Q: What is the target, and how does the starting design sit on it?

Target, a YARHG domain-containing protein from Hyphomicrobiales: MAISVGAANAQAFTVFPDSSERALADWELETLSCQDLWVARNEIYYRNGYCFKTRRGRNFFDNSGCSTSNPPFSRVESSNVARIKRMEGNLGCR

Starting nanobody (VHH): QVQLQESGGGLVQPGGSLRLSCAASGLTSSIAGTGWFRQAPGKEREFVAMIISRTGRTDYADSVKGRFTISRDNGKNTVYLQMDSLKPEDTAVYYCAARGQSRSGTSLGYYGLSWGQGTQVTVSS

The predicted pose of the binder on its target:
């Protein structure tokens, strides 16, 4: 049975729901599109209350409840953000 | 959708070898990576190996490095897992898995891997 993802709610999107709690492996990241990598990195920011400054961030994430411009990432979160950003660079993402 | 069919499992003595095959059909041009996971009785399914479609780069779980080799054929619709120096700890159901590839892929992010039905590998002394 095909499920139509609620097309009207395209902004409720999570790539890795557990990326604040575990290390992400290279194969998980290497098999993502550039857009999914961008979302995967920025959802960690979003979970930490980051106030997105770019139009892209504010359009994709519900920024109405944001609380900080300098999110206090855990060690795991910092590592995952860095790994995702490195993969974005390796794949030539913009 | 992609359909995946594993074959090549069986019973082997410790130190022996097996070669698993995973044949992909359906929307295969969208595959970003194909690989293998395994699940031993009473354990969670774990990563074994992956080959990245775009680059051919391979990645392995530490527990199998040096013993298992993932490869693909020239048509890239079949992926193999060569398993050498098998140990009783390698006993599990082995699942082929594939991640979709999309240039515009926001709707496909976490919706994950397609899975085969699994093939039993038993390493018994």
């Amino acid at each position: 049975m095909a499920i139509s993802v609620g097309a009207a709610n395209a902004q409720a999107f999570t790539v890795f729901p557990d990326s604040s709690e575990r290390a992400l492996a290279d194969w998980e990241l290497e098999t993502l599109s550039c857009q999914d990598l961008w979302v995967a990195r920025n959802e960690i920011y979003y979970r930490n209350g980051y106030c997105f400054k770019t139009r892209r961030g504010r359009n994709f994430f519900d920024n109405s409840g944001c609380s900080t411009s300098n999110p206090p990432f855990s060690r795991v979160e910092s590592s995952n953000v860095a790994r995702i950003k490195r993969m974005e660079g390796n794949l030539g993402c913009r | 959708q992609v359909q995946l069919q594993e074959s090549g499992g069986g019973l082997v003595q410790p130190g022996g070898s097996l070669r698993l095959s995973c044949a992909a059909s359906g929307l295969t041009s969208s595959i970003a990576g194909t690989g293998w996971f395994r699940q031993a009785p009473g354990k969670e399914r774990e990563f074994v190996a992956m080959i990245i479609s775009r680059t051919g780069r391979t990645d392995y779980a530490d527990s199998v490095k040096g013993r298992f080799t993932i490869s693909r054929d020239n048509g890239k619709n079949t992926v193999y897992l060569q398993m050498d120096s098998l140990k009783p700890e390698d006993t599990a159901v082995y699942y082929c898995a594939a991640r979709g590839q999309s240039r515009s892929g926001t709707s496909l992010g976490y919706y994950g891997l397609s899975w085969g039905q699994g093939t039993q590998v038993t390493v018994s002394s």

A: All structures and outcomes here are predictions, with no experiment behind them. Numbering is sequential along each chain, not by an antibody scheme, and mutations are always in the binder.

The binder's F37 and F47 (framework), M50 (CDR2) and L113 (CDR3) gather around W27 on a target helix. In CDR2, I52 and R57 lie against the target's E30, with R57 forming a salt bridge. A32 in CDR1 and R99 in CDR3 meet the target's T31, while Y110 in CDR3 rests on its V15 and P17. This design is the template until a variant beats it.

Q: What happens with A32P and Y110G, at the residues touching the target's T31 and its V15 and P17?

A: The pair is predicted to impair binding severely, and the variant cannot be placed reliably. Proline restricts the backbone while glycine loosens it and removes the ring, so either could unsettle a loop.

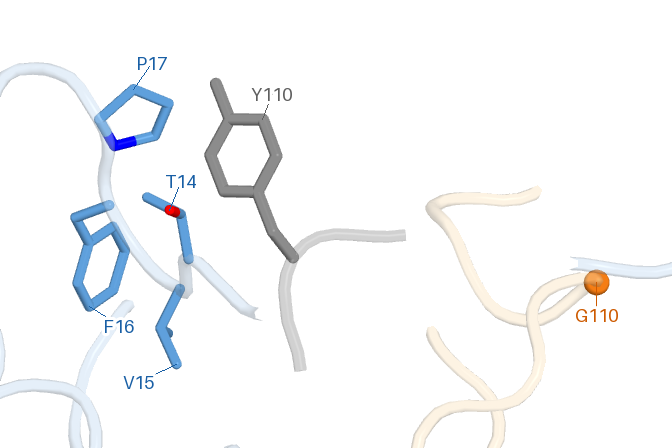
Y110G overlaid on the template's pose near the target's V15 and P17, with the old side chain gray, the new one orange and target residues blue. Only one of the repeated predictions is pictured each time, with dashes for its possible hydrogen bonds; the text counts only contacts that most of the models share.

Q: How about G33S with D59M? G33 in CDR1 grazes the target's T31, and D59 in CDR2 its D26 and W27.

A: This variant comes out far behind in the prediction, with an uncertain pose. Serine may need room that glycine does not, and methionine gives up a polar group.

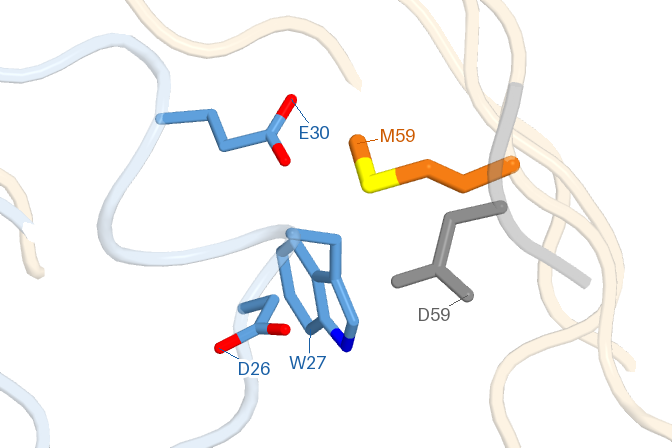
D59M beside the target's D26, W27 and E30.

Q: M50 lies against the target's W27, and G109 in CDR3 brushes its V15, L32 and D36. What do M50W and G109R do?

A: They are predicted to impair binding greatly. No dependable pose emerges, though both add bulk and might crowd the interface.

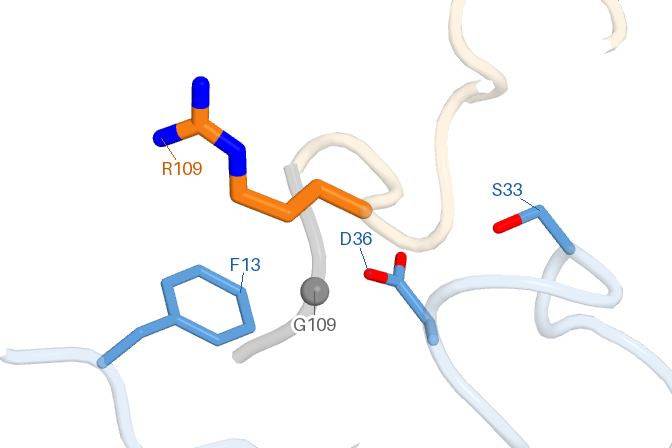
G109R overlaid on the template's pose, with the target's F13, S33 and D36.

Q: What about Y110W and L113I, where the old residues cover the target's V15 and P17, and its W27, respectively?

A: The prediction puts them far behind and leaves the placement unclear. Both preserve the general chemistry, so a larger ring or a shifted branch may be the difficulty.

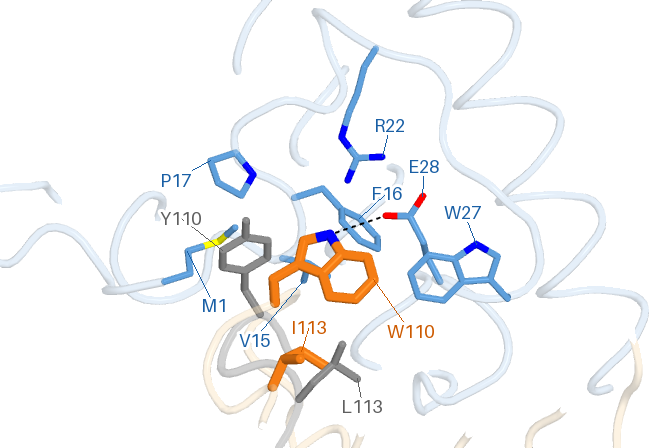
Y110W and L113I with the target's V15, P17 and W27.

Q: I52V shortens a residue against the target's E30, and Y110F takes the hydroxyl off the ring on its V15 and P17. How do they fare?

A: Together they are predicted to impair binding sharply. With no trustworthy pose, contacts cannot explain why such small changes cost so much.

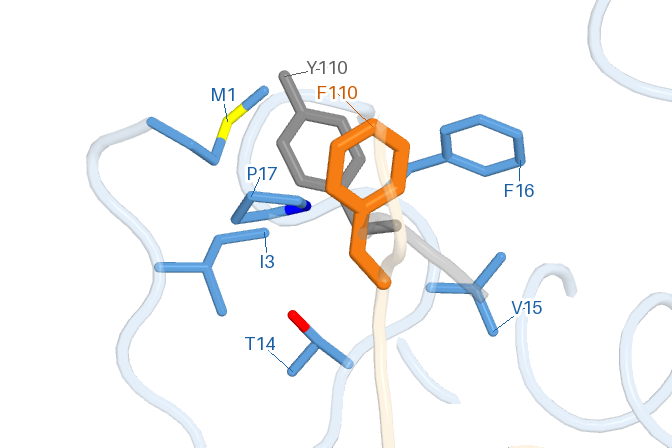
Y110F near the target's V15, F16 and P17.

Q: And A32L with Y110D, again at the contacts with the target's T31, V15 and P17?

A: This pair comes out behind in the prediction, though less drastically, and its position is unresolved. Leucine may fit poorly beside T31, or aspartate may suit the nonpolar patch badly.

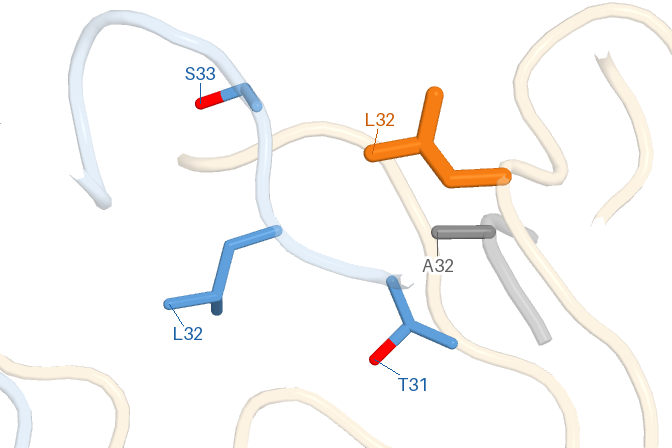
A32L beside the target's T31, L32 and S33.

Q: R54 in CDR2 only skims the target's L91, while R99 presses on its T31. What follows from R54N and R99K?

A: The variant falls far behind in the prediction, without a settled pose. Lysine keeps the charge but lacks arginine's flat hydrogen-bonding head, which might matter, as might the charge lost at 54.

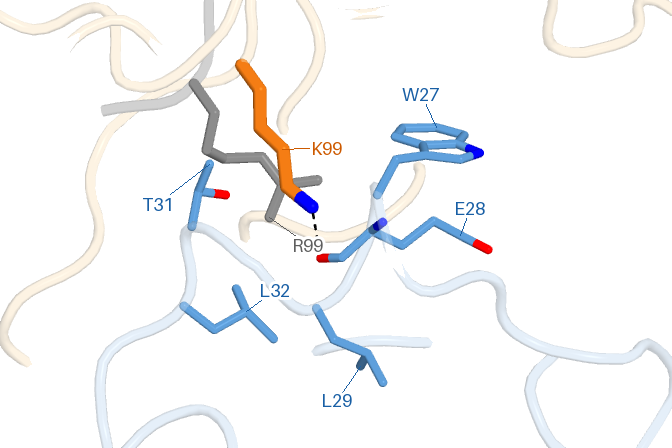
R99K with the target's W27, E28 and T31.

Q: What of T106I and Y110L? T106 in CDR3 grazes the target's F13, and Y110 sits on its V15 and P17.

A: Predicted binding is about unchanged, and the template stays. The binder shifts, leaving I106 lightly touching the target's A12 and L110 its M1 and I3. The original tyrosine contact therefore seems dispensable.

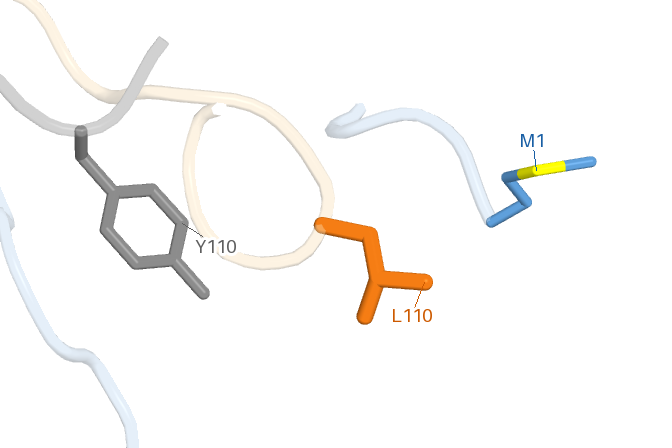
Y110L near the target's M1, with the template overlaid on the variant's pose.

Q: How do R99V and Y110E do, replacing the residues on the target's T31 and on its V15 and P17?

A: They come out level with the template in the prediction and are not kept. In a shifted pose, V99 touches the target's W27 and T31, E110 has no lasting partner, and the binder's D59 gains a hydrogen bond to the W27 backbone. These gains may offset the lost ring.

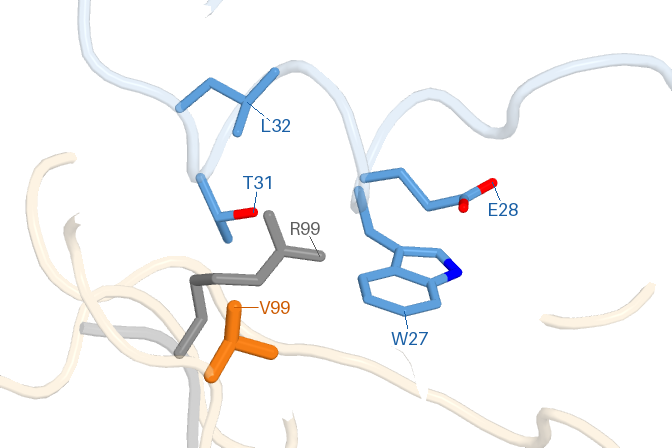
R99V among the target's W27, E28, T31 and L32.

Q: I52M and R54K alter CDR2 where it meets the target's E30 and skims its L91. What is the result?

A: A large predicted loss of binding, with no reliable placement. Flexible methionine may fill the space beside E30 less well than branched isoleucine, but the lysine could also contribute.

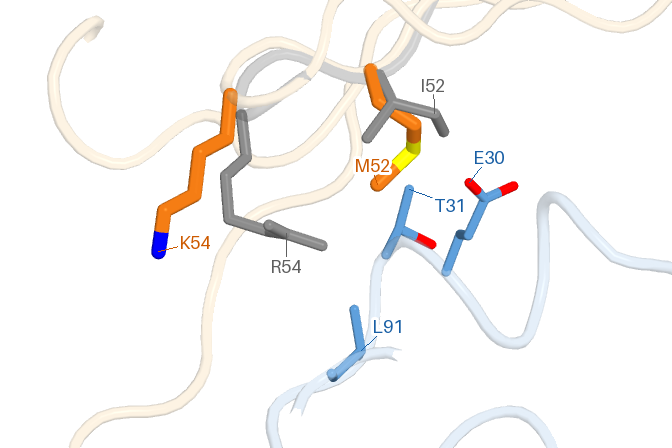
I52M and R54K overlaid on the template's pose, with the target's E30, T31 and L91.

Q: What about A32N and D59E? A32 touches the target's T31, and D59 just reaches its D26 and W27.

A: They are predicted to improve binding, and this variant becomes the template. N32 stays against T31 and adds a hydrogen bond to its backbone. E59 lies against W27 and bonds to its backbone, despite the like charge of D26 nearby. An amide and a longer acid plausibly help by reaching the target's main chain, though their shares are not separated.

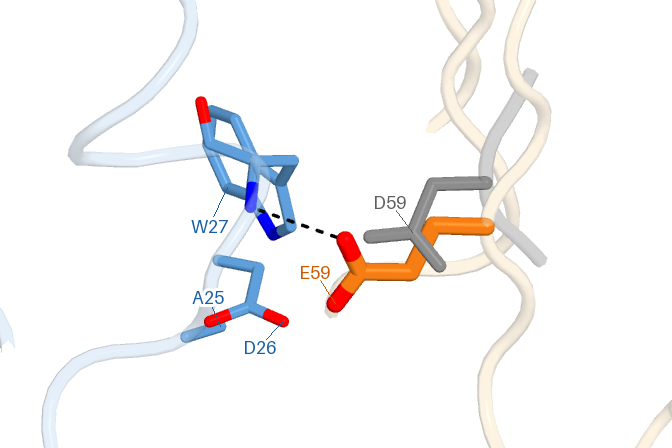
D59E beside the target's A25, D26 and W27.

Q: E59D shortens that acid at the target's W27, and S107T alters a CDR3 residue now against its F13. How does that go?

A: The variant comes out far behind in the prediction, its pose in doubt. That fits a benefit from glutamate's reach, although threonine's extra methyl could also be responsible.

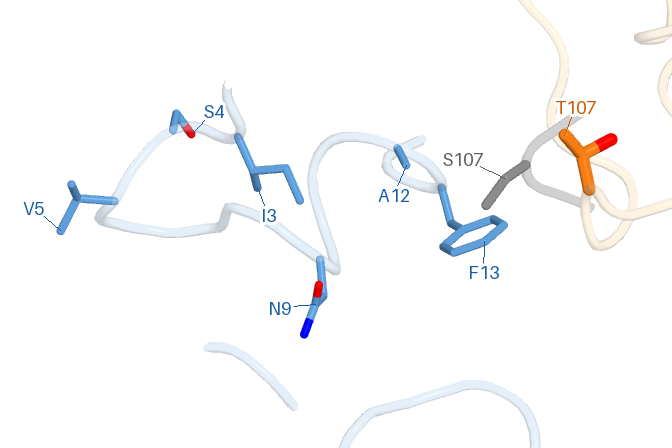
S107T near the target's V5, A12 and F13.

Q: N32A removes the amide bonded to the target's T31, and L108Y changes a CDR3 residue with no regular partner. What happens?

A: The prediction is essentially a tie, so the template stands. A32 still touches T31 but loses the bond. As the pose shifts, Y108 lies on the target's L32 and D36 and makes a backbone-to-backbone hydrogen bond with its V15, while the binder's Y111 meets the target's P17. The new contacts may compensate for the lost one.

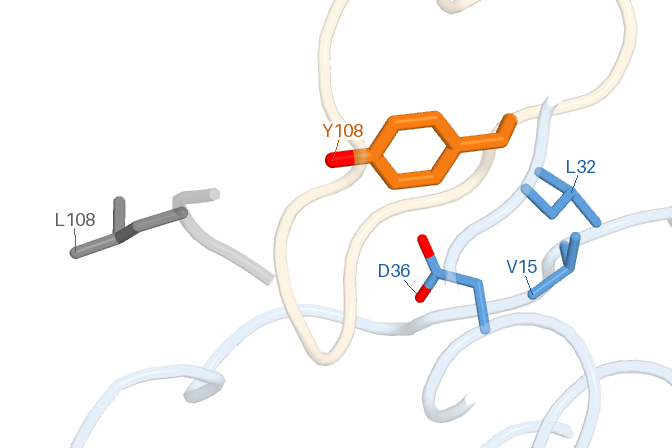
L108Y with the target's V15, L32 and D36, the template overlaid on the variant's pose.

Q: In this template I52 touches the target's W27 and E30, while Y110 has no consistent contact. What do I52Y and Y110F bring?

A: They are predicted to impair binding heavily, and no clear pose results. A tyrosine may be too large for the space at 52.

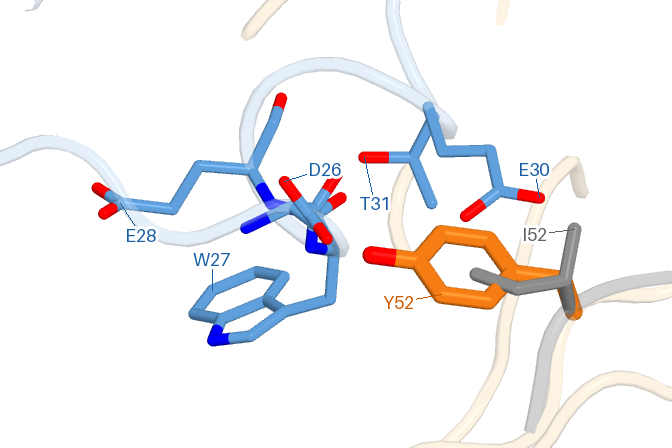
I52Y overlaid on the template's pose, with the target's W27, E30 and T31.

Q: And G33N with L108M, where G33 brushes the target's T31 and L108 makes no steady contact?

A: These land far behind in the prediction, with the placement uncertain. As with serine, a side chain at 33 may be unwelcome, but neither was tried alone.

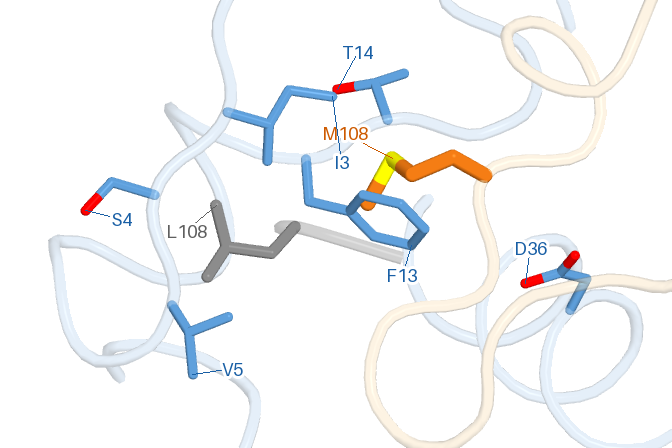
L108M overlaid on the template's pose, with the target's F13, T14 and D36.

Q: S104 in CDR3 grazes the target's Q35, and L108 has no fixed partner. How do S104E and L108N fare?

A: The variant comes out ahead in the prediction and is the new template. Neither new residue holds a contact, but the pose shifts. The binder's Y111 now lies against the target's D36 and hydrogen-bonds to it, and Y110 takes up contact with the target's W27 as L113 loses it. The benefit looks indirect, perhaps from polar residues letting CDR3 settle differently.

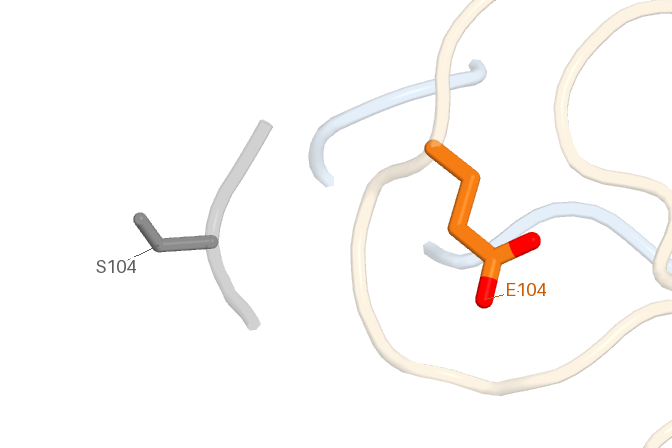
S104E, with the template overlaid on the variant's pose and no target residue near enough to draw.

Q: What about I52V and Y110R, now that both old residues touch the target's W27, and I52 also its E30?

A: Binding is predicted to be greatly impaired, and the pose is unreliable. Both mutations could weaken the nonpolar cover around W27.

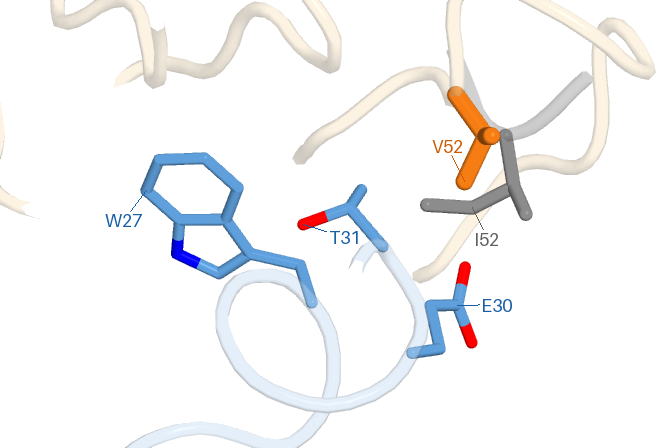
I52V with the target's W27, E30 and T31.

Q: E59 bonds to the target's W27 backbone, and Y111 covers its V15, L32 and D36, bonding to D36. What do E59M and Y111V do?

A: They come out far behind in the prediction. M59 touches the target's D26 and W27 without the hydrogen bond, and V111 loses steady contact. The binder's I52 leaves W27, though L113 returns to it and M50 reaches the target's T31. The added packing and the relief of charge repulsion apparently cannot make up for the losses.

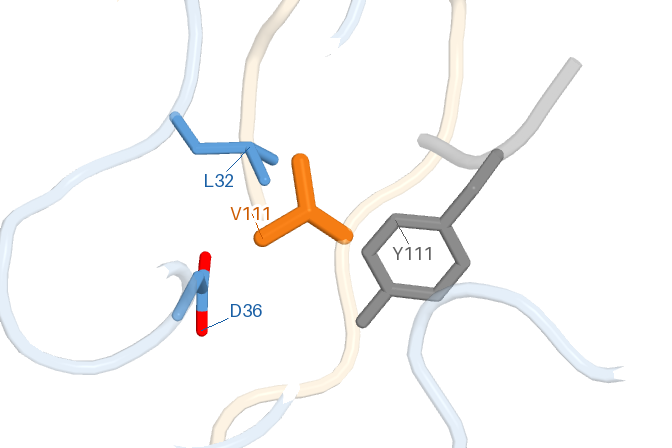
Y111V with the target's L32 and D36, the template overlaid on the variant's pose.

Q: And M50L with Y111N, at the residues on the target's W27 and on its V15, L32 and D36?

A: A steep drop in binding is predicted, with no convincing pose. Asparagine can hydrogen-bond but lacks tyrosine's reach and surface, and leucine may fit W27 less well than methionine.

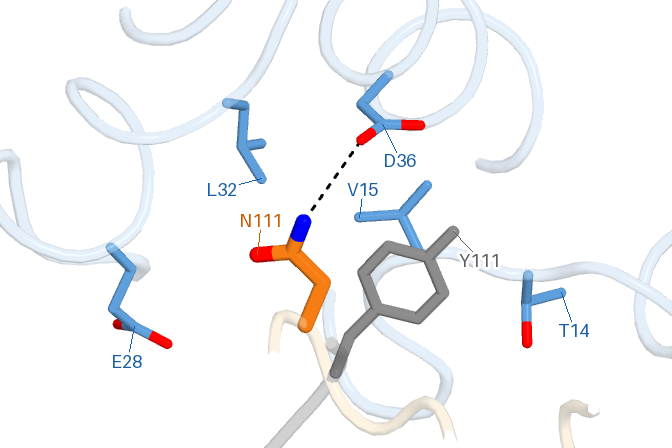
Y111N near the target's V15, L32 and D36.

Q: Which design is best overall?

A: The one carrying A32N, D59E, S104E and L108N. It comes out far ahead of the start in the prediction, with moderate confidence in its interface.

Final sequence: QVQLQESGGGLVQPGGSLRLSCAASGLTSSINGTGWFRQAPGKEREFVAMIISRTGRTEYADSVKGRFTISRDNGKNTVYLQMDSLKPEDTAVYYCAARGQSREGTSNGYYGLSWGQGTQVTVSS

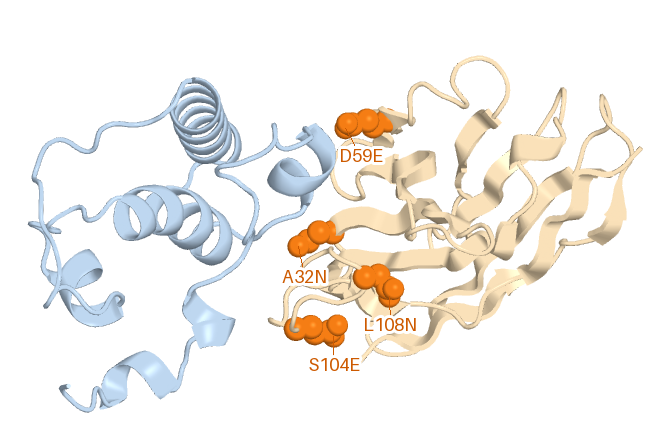
The final complex, target pale blue and binder pale orange, with side chains that differ from the start as orange spheres.

Q: What does this target want from a binder?

A: The predictions favor surrounding the target's W27 with aromatic and aliphatic side chains, here F37, F47, M50, I52 and Y110. Around these they favor polar groups that reach the target's backbone: E59 to W27, N32 to T31, and R99 to E28, with R99 also bonding to T31. The binder's R57 and R103 form salt bridges with the target's E30 and D36. Tyrosine at 111 suits the target's V15, L32 and D36, offering both a broad ring and a hydroxyl. Polar residues at 104 and 108 are favored together, without contacting the target themselves.

Since mutations came in pairs, the cautions are tentative. The predictions argue against adding a side chain at G33, replacing M50 or I52, shrinking Y111, or trading E59 for a shorter acid or a nonpolar residue.